Interviewer: The target is a sulfotransferase family protein from the Terrabacteria group.

Target sequence: MKKTPKNTIVKIEHNGVAFGCMGRSGSTNLLRYFNQQRIDCHCLIEEFNDYEGESYLILRNPLDRYKSSINSGMGIDEFHGLPFLDKINWNNLDGIIPFEDLSKYINPKGFGWTVKTESVKHNENPITGLLDMEMVLYNMWRRKMTVLTPERFREII

Starting minibinder sequence: MIFNLGEKEIVLYKMENGKIVPYGIIENDEFRQITKEEFEEYKKAYKKLSKKEKKKLFKKLLKFVLS

Backbone model:
């Protein structure tokens, strides 16, 4: 019934490093991996942006994230599929983890844990209007930002 | 929201509370924030482009972001 508060993100701090994750970008899997409760990790995006230690964002293709939000039936809001990349302080962020490779980082110990991404190709309509800026920002920052390697991730953990 | 000024020039803005809020520009793959004054100058430049030029630039952008 109650909607997710506006301008929030899941922030998980571990060994002085922050990992930020929006809805439909692996937040449930990340919380489970770190054995954290969602309510304890929701913060304002501004608070994530101001984190003074090493910080990483789990970054998903915005078209895939939007489709995931529709398919989930949870409604679409800022946490669950609407554009948010303009709210990230990219200059303070140390890097990204591509959502599409997340299984390489948090290989769950139990069976049935998989991180899968539906492939989206040759679908031109969803980009016009709602997602145009988001896709441009994604393509730019995905290519420019340092990708935290699974090996470095394991060193942090 | 975006508009293209050229092959490597993309102006970015958003709508907040019914108001246009300039965000930035990507020039030759480099991002920087812009002021409202800069945004208005870029908007003037964009209006000078023909409909054909605007459509051509948007098609190139779509090809790039979908690649």
């Amino acid at each position: 019934m109650k909607k997710t508060p506006k301008n929030t993100i899941v922030k998980i701090e571990h060994n002085g490093v922050a990992f930020g994750c929006m809805g439909r970008s692996g937040s449930t899997n990340l919380l489970r991996y770190f054995n954290q409760q969602r309510i304890d990790c929701h913060c304002l995006i501004e608070e994530f942006n101001d984190y003074e230690g090493e910080s990483y964002l789990i970054l998903r293709n915005p078209l895939d994230r939007y489709k995931s939000s529709i398919n989930s039936g949870m409604g679409i809001d800022e946490f669950h599929g609407l554009p948010f990349l303009d709210k990230i302080n990219w200059n303070n962020l140390d890097g990204i983890i591509p959502f599409e490779d997340l299984s390489k980082y948090i290989n769950p110990k139990g069976f049935g844990w998989t991180v899968k991404t539906e492939s989206v190709k040759h679908n031109e309509n969803p980009i016009t209007g709602l997602l145009d800026m988001e896709m441009v920002l994604y393509n730019m920052w995905r290519r420019k930002m340092t990708v935290l390697t699974p090996e470095r991730f394991r060193e942090i953990i | 929201m975006i508009f293209n000024l050229g092959e490597k020039e993309i102006v970015l803005y958003k709508m907040e509370n019914g108001k246009i809020v300039p965000y930035g520009i990507i020039e030759n793959d480099e991002f920087r924030q812009i002021t409202k004054e800069e945004f208005e100058e870029y908007k003037k430049a964009y209006k000078k482009l023909s409909k054909k030029e605007k459509k051509k630039l948007f098609k190139k952008l779509l090809k790039f972001v979908l690649s």

The structures here are computed models, and every effect on binding is a prediction rather than a measurement.

The binder's L12, on its second strand, rests against the target's M133 and V136. Would L12A make the binder better?

Designer: Probably not; it looks far worse. The design has no reliable bound pose, so its contacts are unknown. Alanine is much shorter than leucine and likely leaves those hydrophobic target side chains poorly covered.

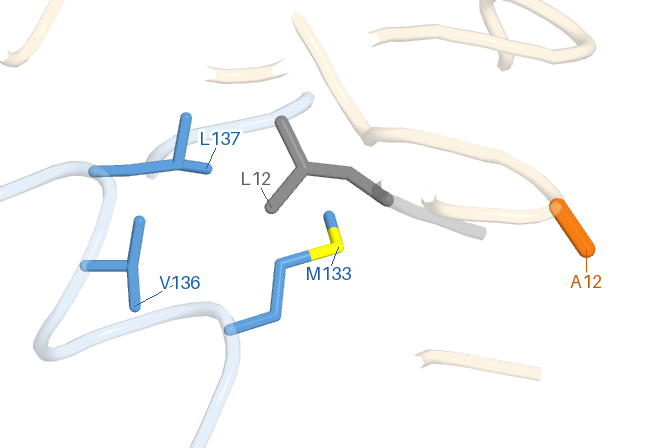
L12A laid onto the starting pose, with the old side chain in gray, the new one in orange and target residues M133, V136 and L137 in blue. Only one of the repeated predictions is pictured each time, with dashes for its possible hydrogen bonds; the text follows the consensus of the predictions, so the two can differ.

Interviewer: L12W puts a large ring in place of that same leucine. Good idea or bad idea for binding?

Designer: Bad idea; predicted binding drops sharply from the start, and the binder cannot be placed with confidence. Tryptophan is hydrophobic too, but it may be too bulky for the space between the binder's strand and the target's helix.

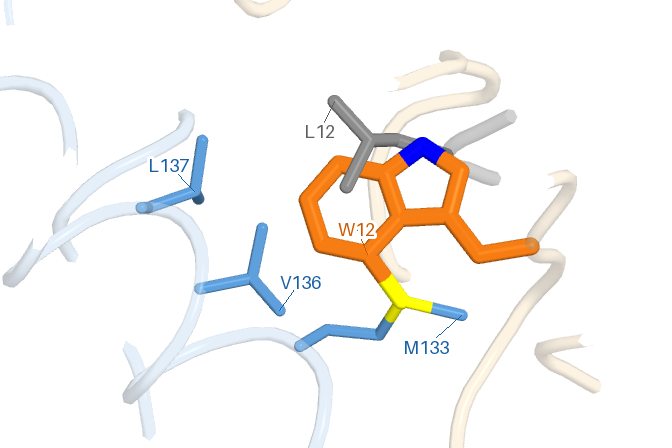
L12W beside target residues M133, V136 and L137.

Interviewer: Tell me whether L12I, which keeps the size of the leucine facing the target's M133 and V136, affects binding.

Designer: It seems to: predicted binding weakens greatly, again without a dependable pose. Isoleucine branches closer to the backbone than leucine does. With smaller, larger and equal-sized replacements all faring badly, I infer that this spot depends on leucine's particular shape. L12 stays.

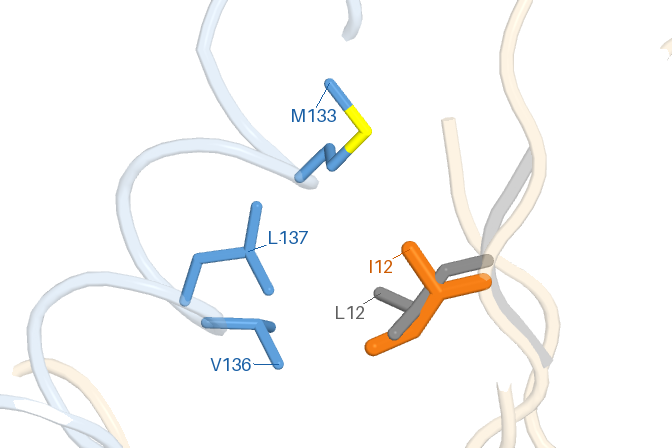
L12I with target residues M133, V136 and L137.

Interviewer: The binder's F31, on strand four, lies against the target's M140. Say we engineer in F31N. Gain, loss, or no real change?

Designer: A large predicted loss against the start. No convincing complex emerges, but a small polar amide is plausibly a poor partner for methionine's greasy side chain.

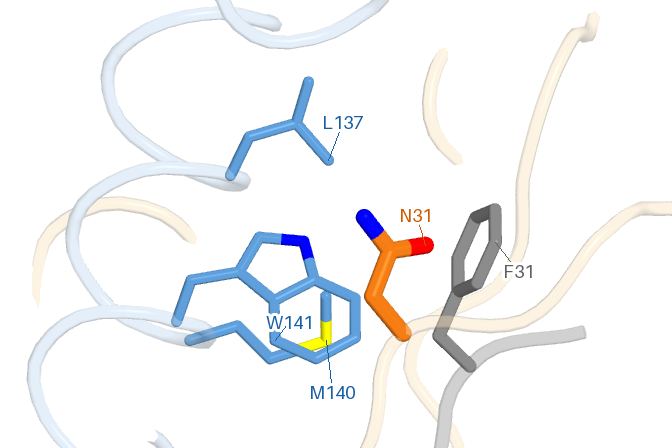
F31N laid onto the starting pose, near target residues L137, M140 and W141.

Interviewer: On the binder's first strand, I2 touches the target's D132 and M133 and makes a backbone hydrogen bond to D132. How would you describe the impact of I2N?

Designer: Strongly negative, most likely, and the model leaves the binder's placement uncertain. Asparagine could in principle make the same backbone bond, so I suspect the loss of isoleucine's nonpolar fit. The starting design remains the current lead.

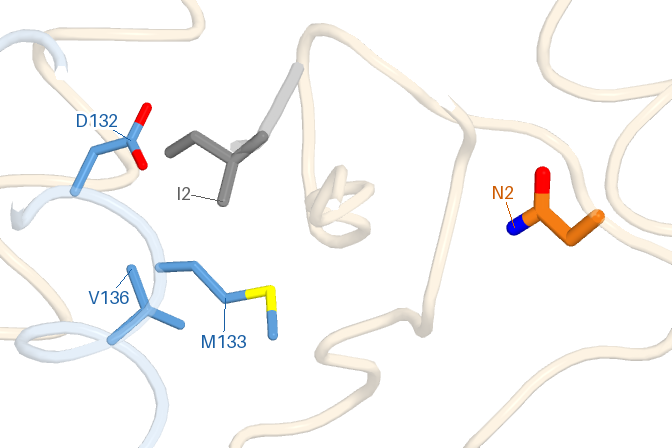
I2N laid onto the starting pose, near target residues D132, M133 and V136.

Interviewer: V65, in the binder's second helix, meets the target's V136 and has a backbone hydrogen bond to N139. After V65L, does the binder attach better than before?

Designer: Yes, it is predicted to attach better. Leucine keeps the contact with V136 and also lies against the target's I127, M135 and N139, although the hydrogen bond no longer appears. Its extra reach probably covers more nonpolar surface where the target's loop and helix meet. V65L becomes the current lead.

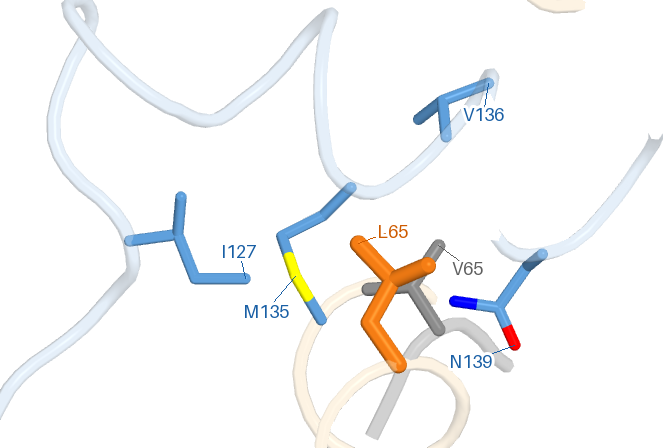
V65L among target residues I127, M135, V136 and N139.

Interviewer: Back to the binder's F31 and its contact with the target's M140. Would adding F31I make the binder better?

Designer: Probably not; it looks far worse than V65L alone. There is no trustworthy pose, so contacts cannot explain the drop. Keeping the position hydrophobic is apparently not enough in this sequence, and the current lead retains phenylalanine.

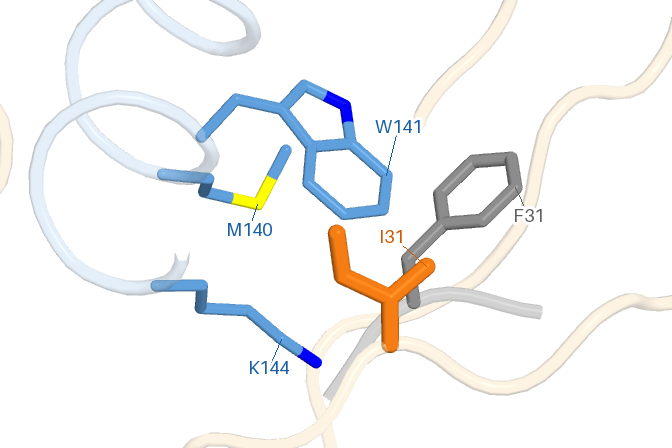
F31I beside target residues M140, W141 and K144.

Interviewer: Y23, on the binder's third strand, sits against the target's D86, M133 and L137. Y23R: good idea or bad idea?

Designer: Bad idea; predicted binding drops. Arginine forms a salt bridge with D86 and still touches M133, but loses L137. Nearby, the binder's L12 trades the target's V136 for L137, and the binder's K14 ends up close to the target's K87, another positive charge. The salt bridge probably fails to repay that repulsion and the loss of tyrosine's broad ring. Y23 stays.

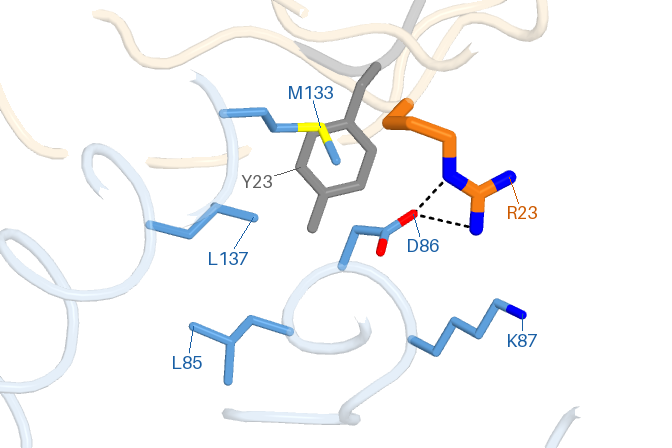
Y23R with target residues L85, D86, K87, M133 and L137.

Interviewer: In the current lead, F64 on the binder's second helix leans on the target's N139. Tell me whether F64T affects binding.

Designer: It seems to: predicted binding improves. Threonine only grazes N139, so the contacts do not account for the gain. Perhaps a small polar residue suits this polar part of the target better than a large hydrophobic ring. The current lead is now F64T/V65L.

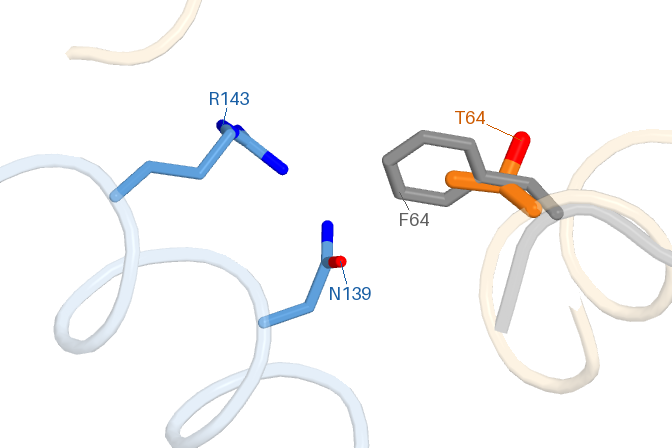
F64T near target residues N139 and R143.

Interviewer: The binder's I2 now touches the target's V136 as well as D132 and M133, with its backbone bond intact. Say we introduce I2Y. Gain, loss, or no real change?

Designer: Loss, and a large one in the prediction, with no well-defined pose. Tyrosine offers plenty of nonpolar surface, but its long, flat ring may not fit where compact isoleucine does.

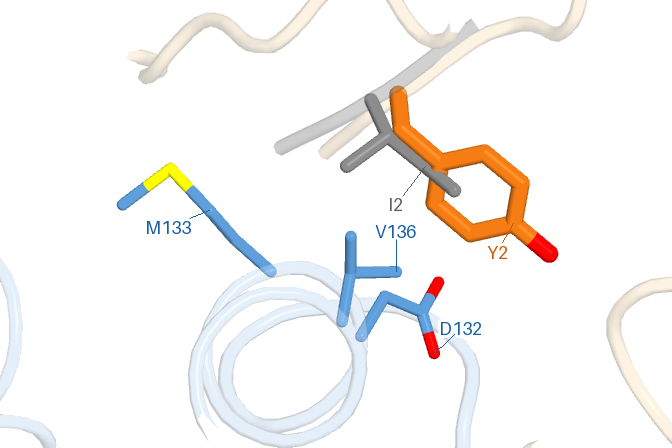
I2Y beside target residues D132, M133 and V136.

Interviewer: K14, on the binder's second strand, lies along the target's D86 and M133 and forms a salt bridge with D86. How would you describe the impact of K14N?

Designer: Negligible, most likely. In the model, asparagine gives up M133 and the salt bridge but hydrogen-bonds to D86, which may be adequate compensation. The current lead keeps lysine.

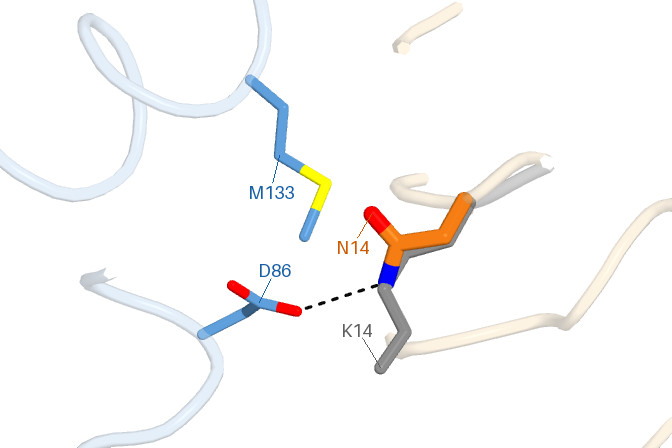
K14N with target residues D86 and M133.

Interviewer: I2Q replaces the binder's isoleucine next to the target's D132, M133 and V136. Does the binder attach better afterward?

Designer: No, it is expected to attach far less well, and its position on the target is unresolved. Glutamine is longer than asparagine but ends in the same polar amide. Taken with tyrosine, these substitutions suggest that position 2 needs to be both compact and nonpolar. I2 stays.

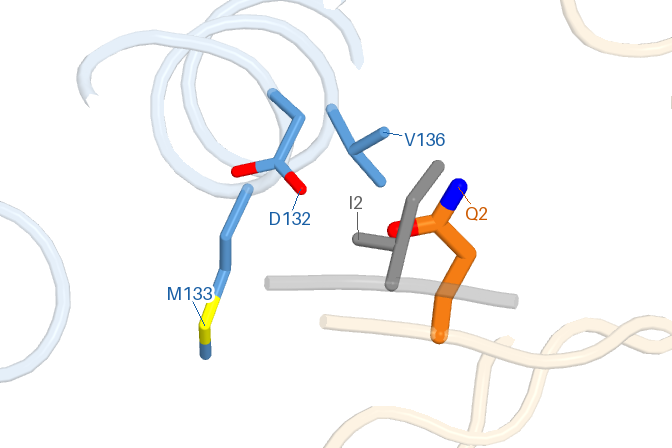
I2Q near target residues D132, M133 and V136.

Interviewer: F58, in the binder's second helix, only brushes the target's I127 in the current lead. Would F58K make the binder better?

Designer: Probably not; predicted binding looks unchanged. Lysine makes no consistent contact with the target, and the ring it replaces probably contributes little. The substitution is not carried forward.

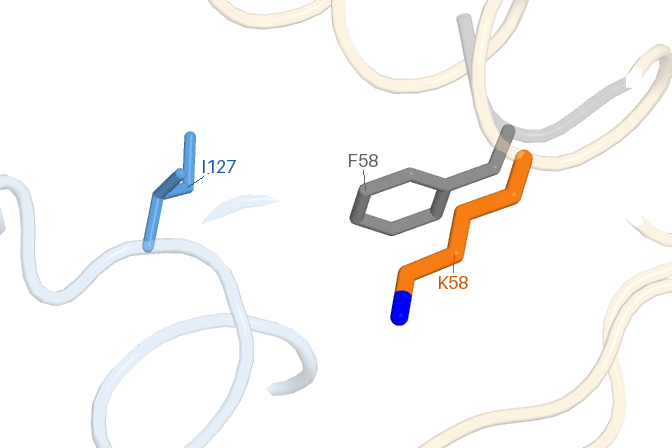
F58K with target residue I127.

Interviewer: On the same helix, the binder's L61 rests on the target's V136. Is L61M a good idea or a bad idea?

Designer: Neither, really. Modelled binding holds steady. Methionine touches V136 only lightly, and the binder's I2 loses its own contact with that residue. A flexible hydrophobic side chain of similar size seems tolerable here, but the current lead keeps leucine.

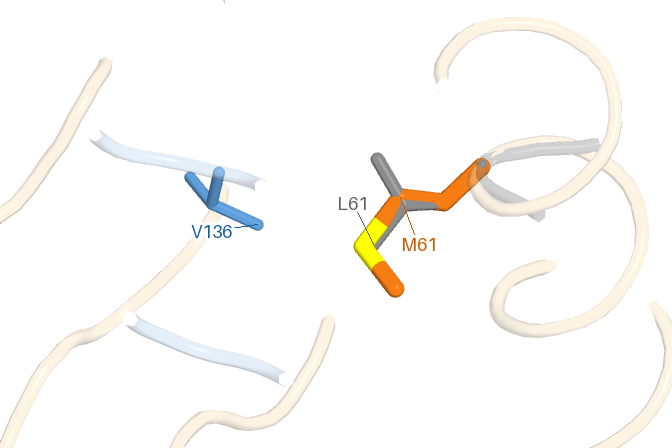
L61M beside target residue V136.

Interviewer: The binder's F31 still lies against the target's M140. Tell me whether F31I affects binding when it is added to F64T/V65L.

Designer: It seems to: predicted binding improves. Isoleucine keeps M140 and adds the target's W141, so its branched shape may sit well on this hydrophobic patch. Yet the same substitution looks far worse with V65L alone, and those designs differ only by F64T. The effect appears to depend on that background, though the contacts do not show why. F31I/F64T/V65L becomes the current lead.

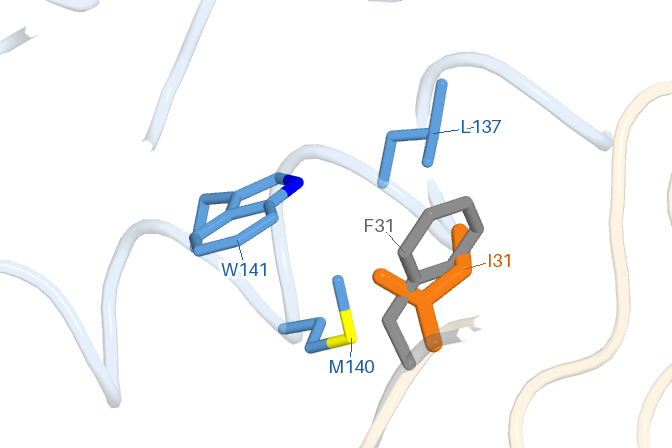
F31I with target residues L137, M140 and W141.

Interviewer: The binder's K14 retains its salt bridge to the target's D86 and its contact with M133. Say we put in K14Y. Gain, loss, or no real change?

Designer: A predicted loss. Tyrosine makes only glancing contact with D86 and M133. Lysine and asparagine each give D86 a polar partner, while tyrosine's hydroxyl makes no such bond in the model, which may explain the difference. K14 stays.

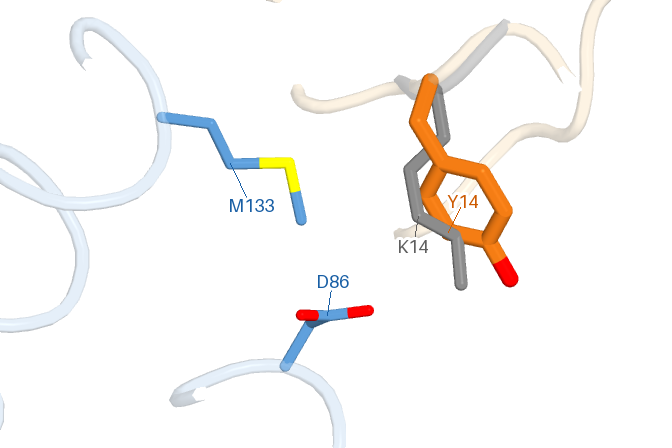
K14Y near target residues D86 and M133.

Interviewer: E30, on the binder's fourth strand, forms a salt bridge with the target's K144. How would you describe the impact of E30Q?

Designer: Negligible, most likely, going by the prediction. Glutamine removes the charge and just skims K144. Salt bridges open to water often contribute little, and that may be the case here. The current lead keeps glutamate.

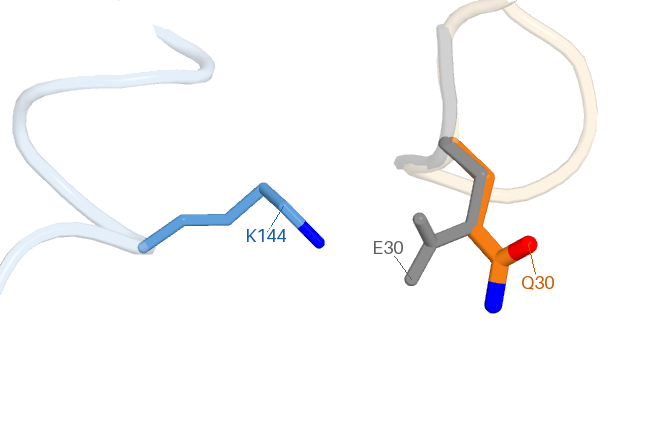
E30Q beside target residue K144.

Interviewer: Which design comes out best overall?

Designer: F31I/F64T/V65L, which is predicted to bind far better than the start and has a confidently modelled interface.

Its sequence is: MIFNLGEKEIVLYKMENGKIVPYGIIENDEIRQITKEEFEEYKKAYKKLSKKEKKKLFKKLLKTLLS

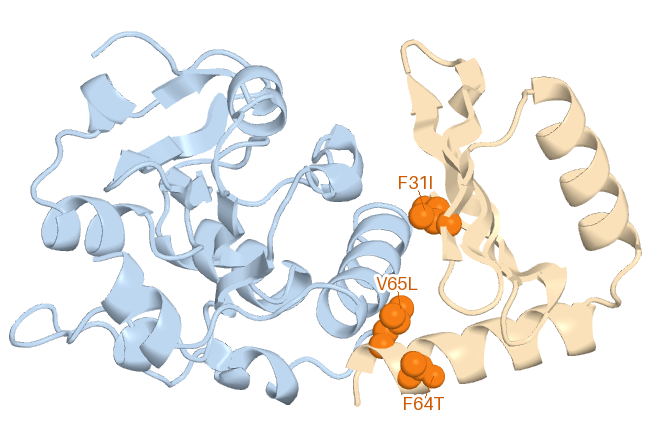
The whole final complex, with the target in pale blue, the binder in pale orange and the side chains changed by F31I/F64T/V65L as orange spheres.

Interviewer: What does this target want from a binder?

Designer: The predictions favor closely fitted hydrophobic cover for the target's helical surface at M133, V136, L137 and M140. On the binder's strands, that means isoleucine at 2, leucine specifically at 12 and tyrosine's ring at 23. Isoleucine at 31 extends the cover to the target's W141, but is favored only in the design carrying F64T. On the binder's helix, leucine at 65 reaches the target's M135, V136 and N139, and small, polar threonine is preferred to phenylalanine at 64.

The binder's I10 and I26 also meet the target's helix, while its L62 and L66 cover the target's loop around I127, though no substitution tests them. As for polar contacts, the binder's M1 and I2 make backbone hydrogen bonds to the target's D132, and position 14 does best with a side chain that bonds to the target's D86. The charge at binder position 30 and the ring at 58 look dispensable, and 61 accepts methionine.

The predictions argue against reshaping the binder's L12, putting an amide or tyrosine at 2, asparagine at 31 or tyrosine at 14, and giving up the ring at 23 for a salt bridge.